Q: What is the starting design, and how does it sit? The target is a DUF4286 family protein from Yinghuangia sp. ASG 101, possibly just one domain of it.

Target: MAKGIFLVENSPCSPEREAEFNQWYDEVHLPEMCAVEGVVSARRFAGAAGEMTYVTVYELEADDLDGVRAAISAAAVNGDIHMSDSIRKDPPSRFRILRTIGEYAPDQA

Starting nanobody: QVQLQESGGGLVQAGGSLRLSCTASGRTDSIARMGWFRQAPGKEREFVATVDIEINYGDYADSVKGRFTISRDNAKNTVYLQMNSLKPEDTAVYYCAAYVFDEEDPDIMEEYWGQGTQVTVSS

Predicted starting complex, target first:
């Protein structure tokens, strides 16, 4: 079982559409992304107050992360993932798929 | 460094089609996204389309949705813009762009630009 993340950084296209962007993300986008096989959960992060940069981290688990990459790509191309026009396109979203190479959790015995 | 070479521009009648291509060379393994922008005389450069390398998602300006298709040949580091149902309003210089992760700081994404290719759509 391989583990990793799909990291997405993007922004709303304008301050006036920020609420729309966040609502779409929370109510539509995260559920659709997590319906893709191998995408197991998501967390969203915001920058400092007044900063419109957002980061979403999707936890990935599968036999093969290349398979998850292909599944996400297919869902995006097929329209199974509905995108919002509230996303800023210049600069575009930043996407990265990263493999987990280490973990640490405090002893809980 | 990344170098971008565009081709495929030209003169076409309204309703016609053109296919642009852009080939990247140099440090191509760090390219995150490639795409196309355009600039008409007297106007600011505007976004046309991009495709990312990670999940192959194509994104388009509203003005070209349904008429233009961006695609990528992974083996050749080449992106294509298929432009159908062209209108005189599509007349512009089309620029290829590449967004490249900095090797030392992945929070920095550098932009590289081609020299542009002219597309002229006559009525």
């Amino acid at each position: 079982m391989a583990k990793g993340i799909f990291l997405v950084e993007n922004s709303p296209c304008s301050p006036e559409r920020e609420a729309e962007f966040n609502q779409w993300y929370d109510e539509v986008h995260l559920p659709e992304m997590c319906a893709v096989e191998g995408v197991v959960s998501a967390r969203r992060f915001a920058g400092a107050a007044g900063e419109m940069t957002y980061v979403t981290v999707y936890e990935l688990e599968a036999d093969d992360l290349d398979g998850v990459r292909a599944a996400i790509s297919a869902a995006a191309v097929n329209g199974d993932i509905h995108m919002s026009d509230s996303i800023r396109k210049d600069p575009p979203s930043r996407f990265r798929i990263l493999r987990t190479i280490g973990e640490y959790a405090p002893d809980q015995a | 460094q990344v170098q971008l070479q565009e081709s495929g521009g030209g003169l076409v009648q309204a309703g016609g089609s053109l296919r642009l291509s852009c080939t990247a060379s140099g440090r191509t393994d760090s390219i995150a996204r490639m795409g196309w922008f355009r600039q008409a005389p007297g106007k600011e450069r505007e976004f046309v389309a991009t495709v990312d390398i990670e999940i192959n998602y194509g994104d388009y300006a509203d003005s070209v949705k349904g008429r233009f298709t961006i695609s990528r040949d992974n083996a050749k580091n080449t992106v294509y813009l298929q432009m159908n149902s062209l209108k005189p309003e599509d007349t512009a210089v089309y620029y290829c762009a590449a967004y490249v992760f900095d090797e030392e700081d992945p929070d920095i994404m550098e932009e590289y630009w081609g020299q542009g290719t002219q597309v002229t759509v006559s009525s």

A: The nanobody's CDR2 loop lies against target Phe95, on a strand, and reaches a helix carrying target Arg69 and Ser73. CDR1, CDR3 and part of the framework meet the target stretch from Lys89 to Arg96. Numbering is sequential along each chain. All structures and outcomes here are computed by a prediction model, not measured. Each mutant is built on the incumbent, the best design so far, and compared with it.

Q: Binder Asp52 rests against target Phe95. Should D52I be avoided?

A: Yes, predicted binding drops sharply, and the starting design stays. The model cannot place this mutant reliably. Isoleucine might seem a natural partner for a phenyl ring, but its branched shape may not fit, or the aspartate may help hold CDR2 in shape.

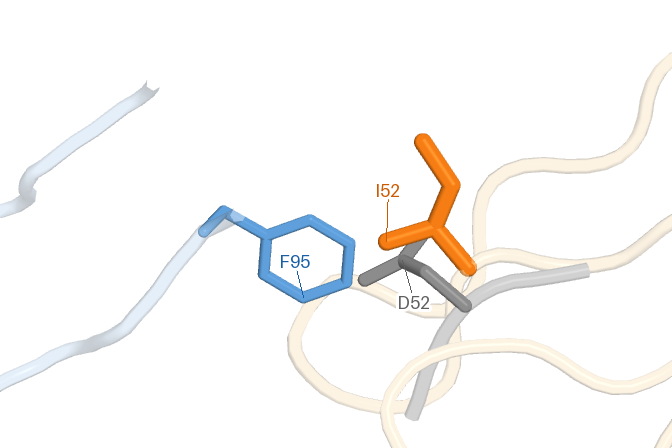
D52I beside target Phe95, with the old side chain in gray, the new one in orange and target residues in blue. These views use one predicted model apiece and draw its polar contacts as dashes; the description keeps to bonds found in a majority of the models.

Q: Binder Ile55 contacts target Phe6, Ile72 and Phe95, and also Ser73, to which its backbone hydrogen-bonds. Could I55P weaken the interaction?

A: Yes, it likely weakens it greatly, so it is dropped. No dependable pose emerges. Proline restricts the backbone and lacks an amide hydrogen, so it may distort the loop while filling this hydrophobic patch less well.

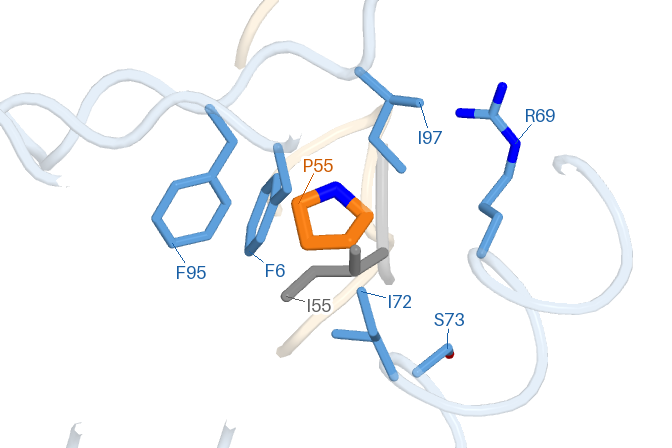
I55P laid onto the earlier design's pose, near target Phe6, Ile72, Ser73 and Phe95.

Q: Binder Arg33 touches target Pro92 and hydrogen-bonds to the Ser93 backbone, while binder Pro106 makes a backbone hydrogen bond to target Arg94. Ile55 sits as before. Should I expect R33Q+I55F+P106N to leave binding intact, or change it?

A: Change it, for the worse, by prediction, so none is kept. The pose is uncertain. Phenylalanine may crowd the space around position 55, but the three substitutions cannot be judged separately.

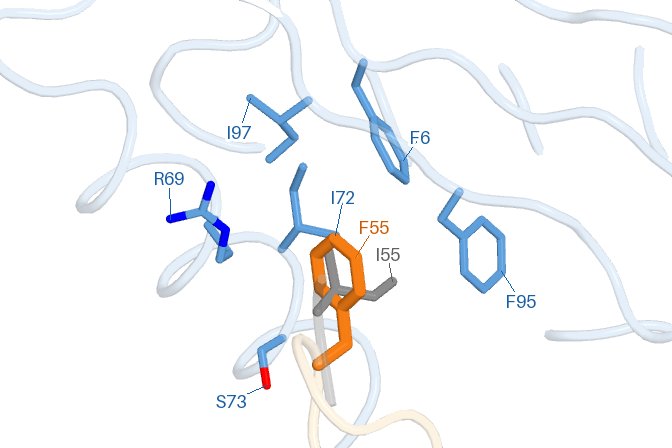
I55F near target Phe6, Ile72, Ser73 and Phe95.

Q: Binder Tyr99 lies against target Pro92. Pick the word for the Y99W mutant's predicted binding: stronger or weaker?

A: Stronger, and it becomes the incumbent. Trp99 keeps the contact with Pro92. Aromatic faces pair well with proline rings, and the broader indole probably covers this loop better.

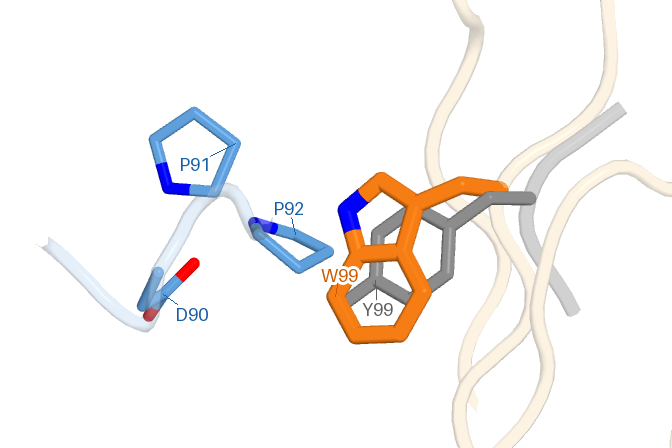
Y99W beside target Asp90, Pro91 and Pro92.

Q: Binder Asp29, in CDR1, has no consistent contact with the target. Describe how the D29F mutant binds compared with the incumbent.

A: It is predicted to bind far more weakly and is discarded. There is no trustworthy pose, and the contacts do not explain the loss. An effect on CDR1's shape is one possibility.

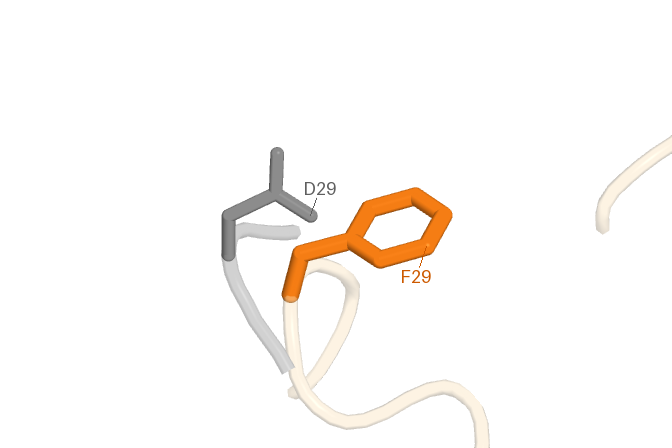
D29F, with no target residue close enough to be drawn.

Q: Binder Ala32 also lacks a regular partner on the target. Should A32R be avoided?

A: Yes, computed binding falls steeply, so alanine stays. Arg32 sits near the like charge of target Arg96. Binder Met109 gains target Pro91, but binder Ile55 and Tyr57 lose target Ile72 and Met83, respectively. The bulky side chain may disturb how the loops settle.

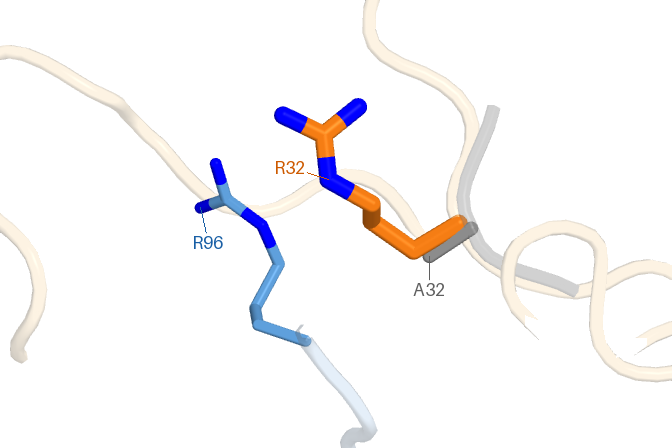
A32R near target Arg96.

Q: Binder Glu111 lies close to target Asp90, and both are negative. Could E111D weaken the interaction?

A: Unlikely; it should strengthen it, and the incumbent now carries Y99W+E111D. Asp111 is still near Asp90, and binder Tyr57 loses its contact with target Met83. The shorter side chain may ease the repulsion, though the contacts do not establish that.

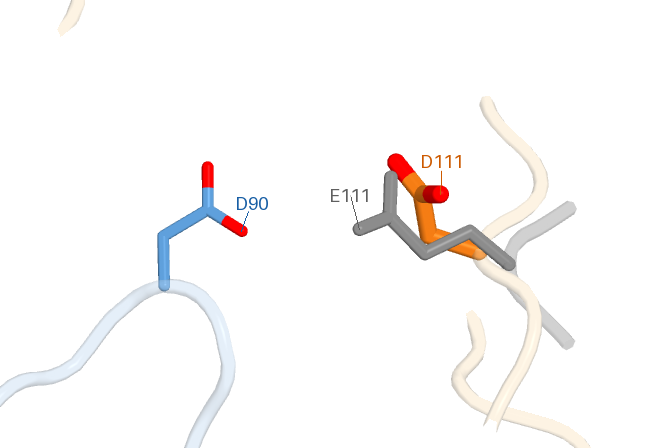
E111D near target Asp90.

Q: On this incumbent, binder Ala32 still has no lasting target contact. Should I expect A32R here to leave binding intact, or change it?

A: Change it, much for the worse, the model says, and it is again rejected. This time Arg32 finds no stable contact, so repulsion from target Arg96 cannot be the whole explanation. Binder Tyr57 regains target Met83, but binder Glu54 comes off target Phe95, and binder Asp107 loses a salt bridge to target Arg94. Both results suggest that arginine here unsettles the surrounding loops.

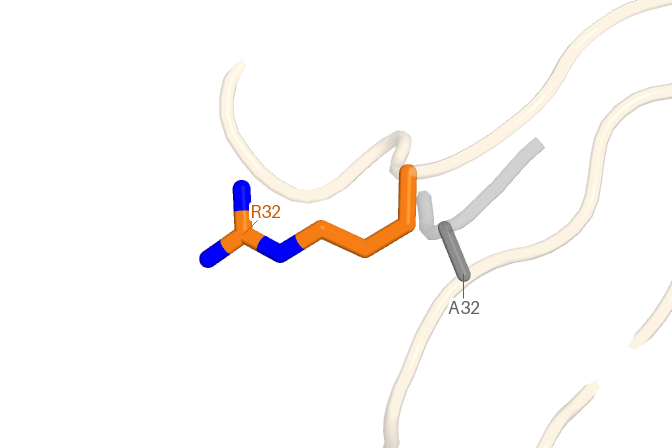
A32R, with no target residue near enough to be drawn.

Q: Binder Glu110 makes no persistent contact with the target. Is the E110L mutant's predicted binding stronger or weaker?

A: Weaker, so Glu110 remains. Leucine does not engage the target either. Binder Asp107 gains a backbone hydrogen bond to target Arg94, while binder Tyr57 loses target Phe95. Any effect is probably indirect, through the shape of CDR3.

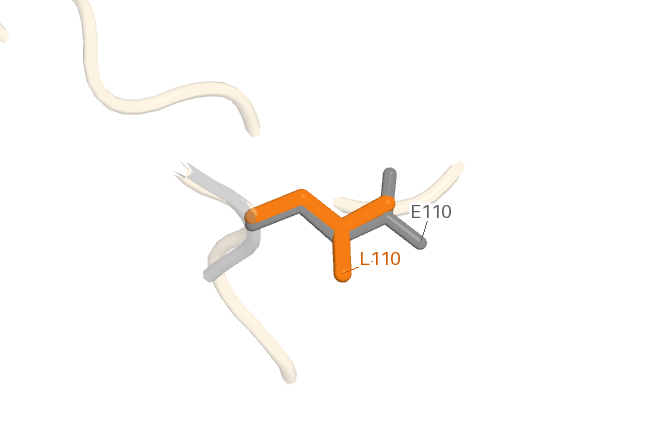
E110L, with no target residue within drawing range.

Q: Binder Trp99 covers target Pro92. How does the W99E mutant bind compared with the incumbent?

A: Far more weakly, by prediction, so tryptophan stays. Glu99 holds no contact with the target. Binder Phe37, Phe47 and Tyr57 lose target Asp90, Lys89 and Ala76, respectively, although Tyr57 picks up Met83 and binder Asp59 settles against Lys89. Together with Y99W, this suggests that the proline-rich loop favors a broad aromatic surface.

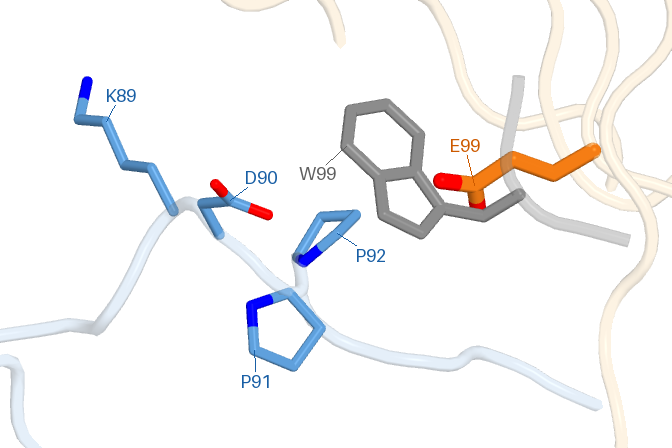
W99E near target Lys89, Asp90, Pro91 and Pro92.

Q: Binder Asp107 forms a salt bridge with target Arg94. Should D107F be avoided?

A: Yes, modelled binding drops, and the incumbent stands. Phe107 only grazes target Glu9 and Arg94, while binder Asp59 gains packing against target Lys89. The ring probably gives up a charge pair without finding a surface to rest on.

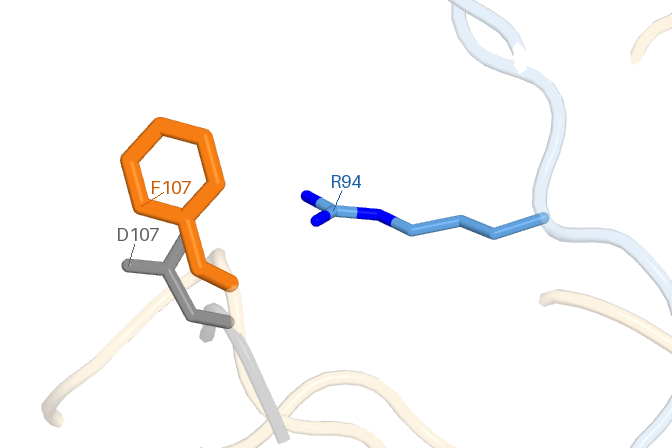
D107F beside target Arg94.

Q: Binder Glu54 forms a salt bridge and a backbone hydrogen bond with target Arg69. It also lies along target Phe95, Arg96 and Ile97, and hydrogen-bonds to the Ile97 backbone. Could E54R weaken the interaction?

A: Yes, it likely weakens it severely, so Glu54 is retained. The model settles on no clear pose. Reversing the charge would remove the salt bridge and put a positive group near two target arginines.

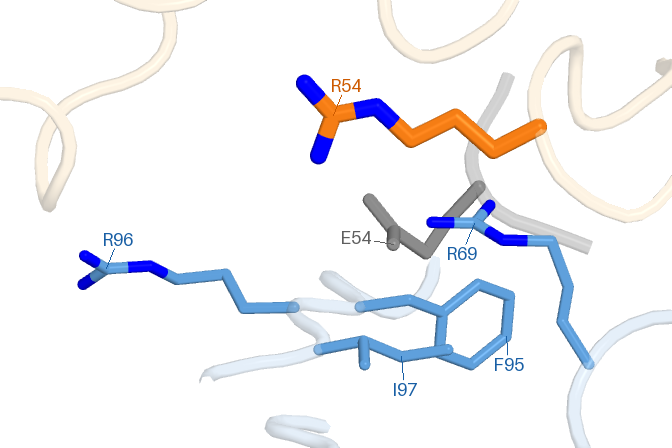
E54R near target Arg69, Phe95, Arg96 and Ile97.

Q: Binder Arg33 still contacts target Pro92 and the Ser93 backbone, while binder Asp105 and Ile108 have no regular target partners. Should I expect R33S+D105T+I108D to leave binding intact, or change it?

A: Change it, for the better, by prediction, and all three join the incumbent. Ser33 only brushes Pro92 and Ser93, and Thr105 and Asp108 stay out of steady contact. Binder Trp99 gains target Pro91, and binder Tyr57 regains target Met83. The smaller serine might let the tryptophan settle further, but no single substitution can be credited.

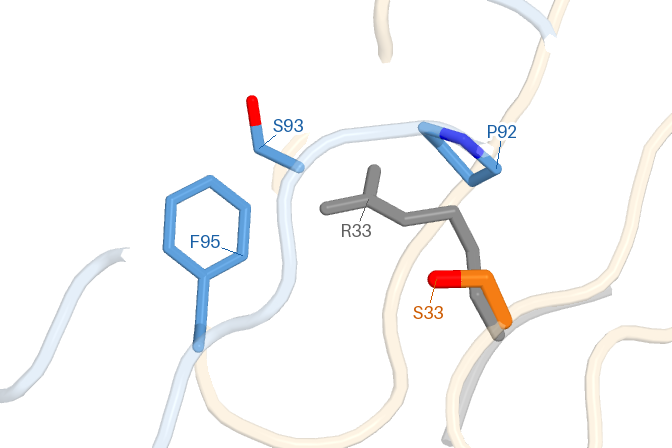
R33S near target Pro92, Ser93 and Phe95.

Q: Binder Glu54 keeps its network around target Arg69, binder Asp59 has a salt bridge to target Lys89, and binder Asp107 now only skims target Arg94. Which word fits the predicted binding of E54A+D59R+D107E, stronger or weaker?

A: Weaker, by a wide margin, so it is set aside. Its placement is unreliable. Alanine cannot form the salt bridge to Arg69, and Arg59 would face a positive lysine. Either could hurt, and the part played by D107E is unknown.

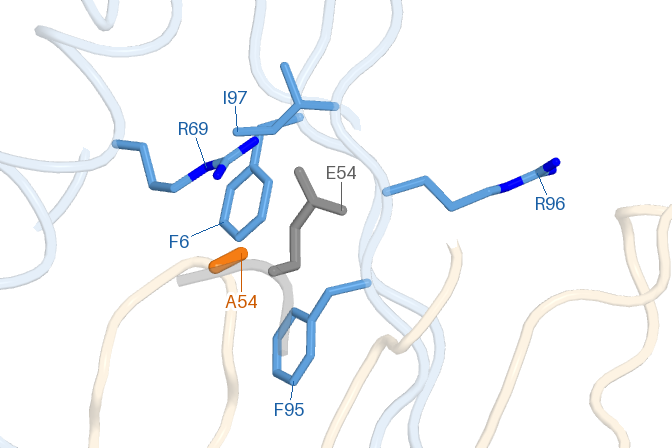
E54A near target Arg69, Phe95, Arg96 and Ile97.

Q: Binder Phe101 rests on target Arg94 and Arg96. Describe the F101L mutant's binding relative to the incumbent.

A: It is expected to bind about as well, and phenylalanine is kept. Leu101 holds Arg94 but loses Arg96, while binder Phe37 gains target Lys89 and binder Trp99 gains packing on target Asp90. An aromatic ring seems dispensable here, perhaps because leucine can also lie along an arginine's carbon chain.

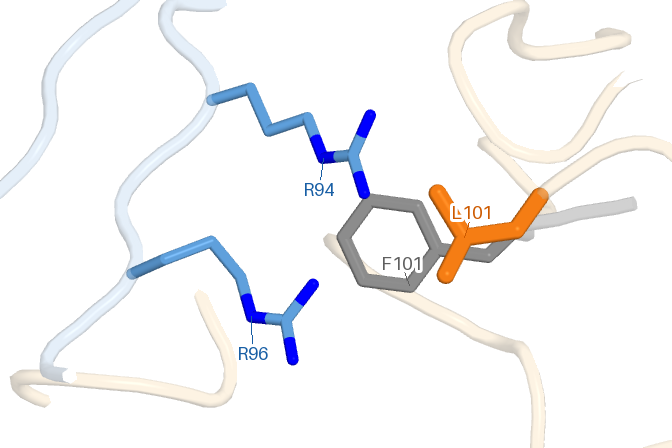
F101L beside target Arg94 and Arg96.

Q: Binder Ser33 lightly touches target Pro92 and Ser93, and binder Glu54 bridges target Arg69 and the strand. Binder Ile55 contacts target Phe6 and Phe95, with its backbone bonded to Ser73. Should S33F+E54Y+I55F be avoided?

A: Yes, predicted binding drops heavily, and none carries forward. No convincing pose is found. Three new rings may overcrowd the interface, and the charge at position 54 is gone, but their effects cannot be separated.

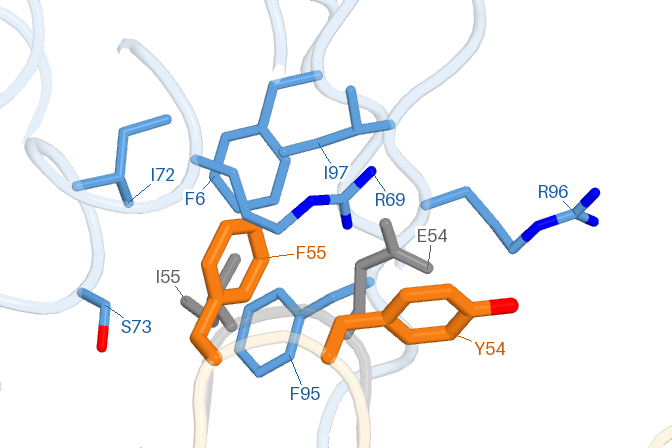
I55F and E54Y laid onto the earlier design's pose, near target Phe6, Arg69, Ser73, Phe95 and Ile97.

Q: Binder Glu54 pairs with target Arg69, binder Asn56 just reaches target Ser73, and binder Pro106 has its backbone bond to target Arg94. Could E54N+N56E+P106L weaken the interaction?

A: Yes, it likely does, so the incumbent holds. Asn54 makes only a hydrogen bond to the backbone of target Phe95, Glu56 grazes Arg69 and Ser73, and Leu106 has no stable contact. Binder Ile55 gains target Arg69, while binder Tyr57 loses target Met83. The acid at 56 does not restore the salt bridge, though the blame may be shared.

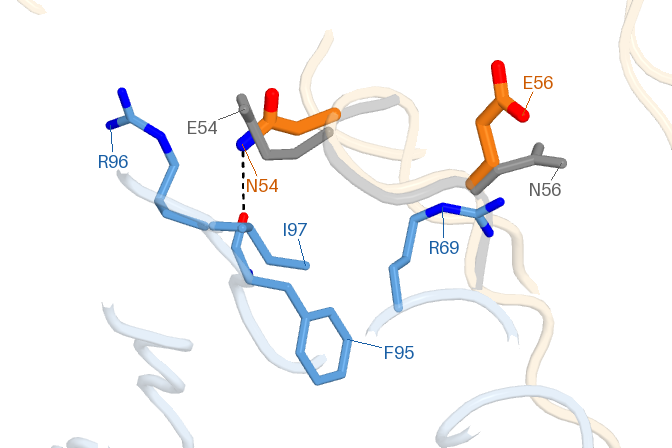
E54N and N56E, with the old binder laid onto the new pose, near target Arg69, Phe95, Arg96 and Ile97.

Q: Binder Glu54 has its salt bridge to target Arg69 and its contacts from Phe95 to Ile97. Should I expect E54Q alone to leave binding intact, or change it?

A: Change it, for the worse, as modelled, so glutamate stays. Gln54 keeps the backbone bond to Arg69, the bond to the Ile97 backbone and the packing on Phe95 and Arg96. It loses packing on Ile97, and the salt bridge becomes an ordinary hydrogen bond. Since the two side chains are so alike in shape, the charge probably matters.

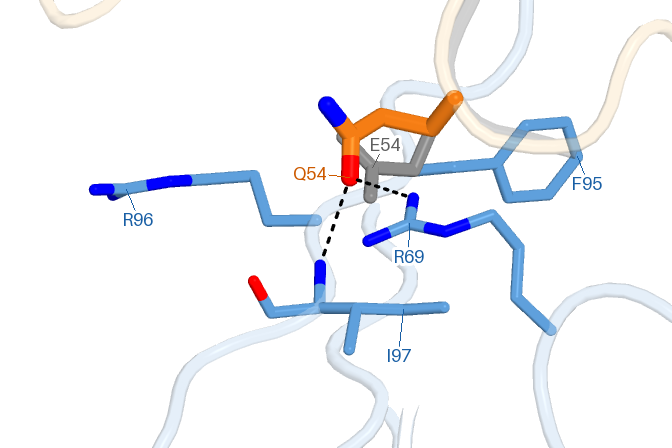
E54Q near target Arg69, Phe95, Arg96 and Ile97.

Q: Which design is best overall?

A: The one carrying R33S+Y99W+D105T+I108D+E111D. It is predicted to bind far better than the starting nanobody, with a confidently modelled interface.

Final nanobody: QVQLQESGGGLVQAGGSLRLSCTASGRTDSIASMGWFRQAPGKEREFVATVDIEINYGDYADSVKGRFTISRDNAKNTVYLQMNSLKPEDTAVYYCAAWVFDEETPDDMEDYWGQGTQVTVSS

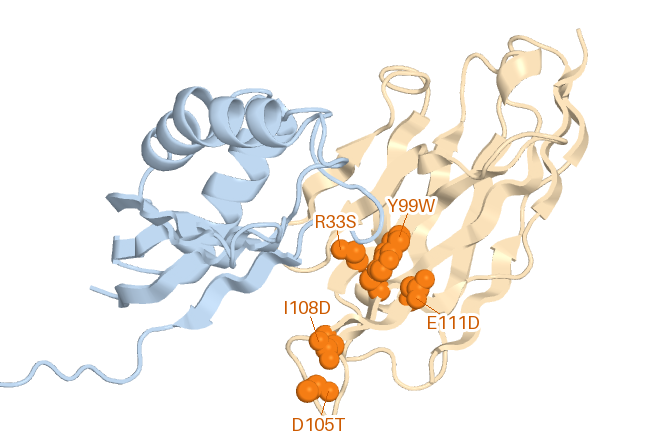
The whole final complex, with the target in pale blue, the binder in pale orange and side chains that differ from the start as orange spheres.

Q: What does this target want from a binder?

A: The predictions favor a CDR2 fitted around target Phe95. That means binder Asp52 beside the ring, a negative Glu54 pairing with target Arg69, Ile55 against target Phe6 and Phe95, and Tyr57 spanning target Ala76, Met83 and Phe95.

They also favor a large aromatic at binder position 99, where tryptophan covers target Pro91 and Pro92 and hydrogen-bonds to Asp90. The framework supports this side: binder Phe37 and Phe47 rest on target Asp90 and Lys89, and binder Arg45 forms a salt bridge with Asp90. Binder Asp59 pairs with Lys89. Target Arg94 meets the backbone of binder Pro106 and the side chains of Met109 and Phe101, with leucine about as good at 101. Aspartate is preferred to glutamate at binder position 111, although it remains near a like charge, as binder Asp62 does with target Asp85.

The predictions argue against neutralizing or reversing binder Glu54, and against isoleucine at 52, proline at 55, glutamate at 99 or phenylalanine at 107. They also disfavor D29F, A32R and E110L, so a position without steady target contact is not necessarily free to change.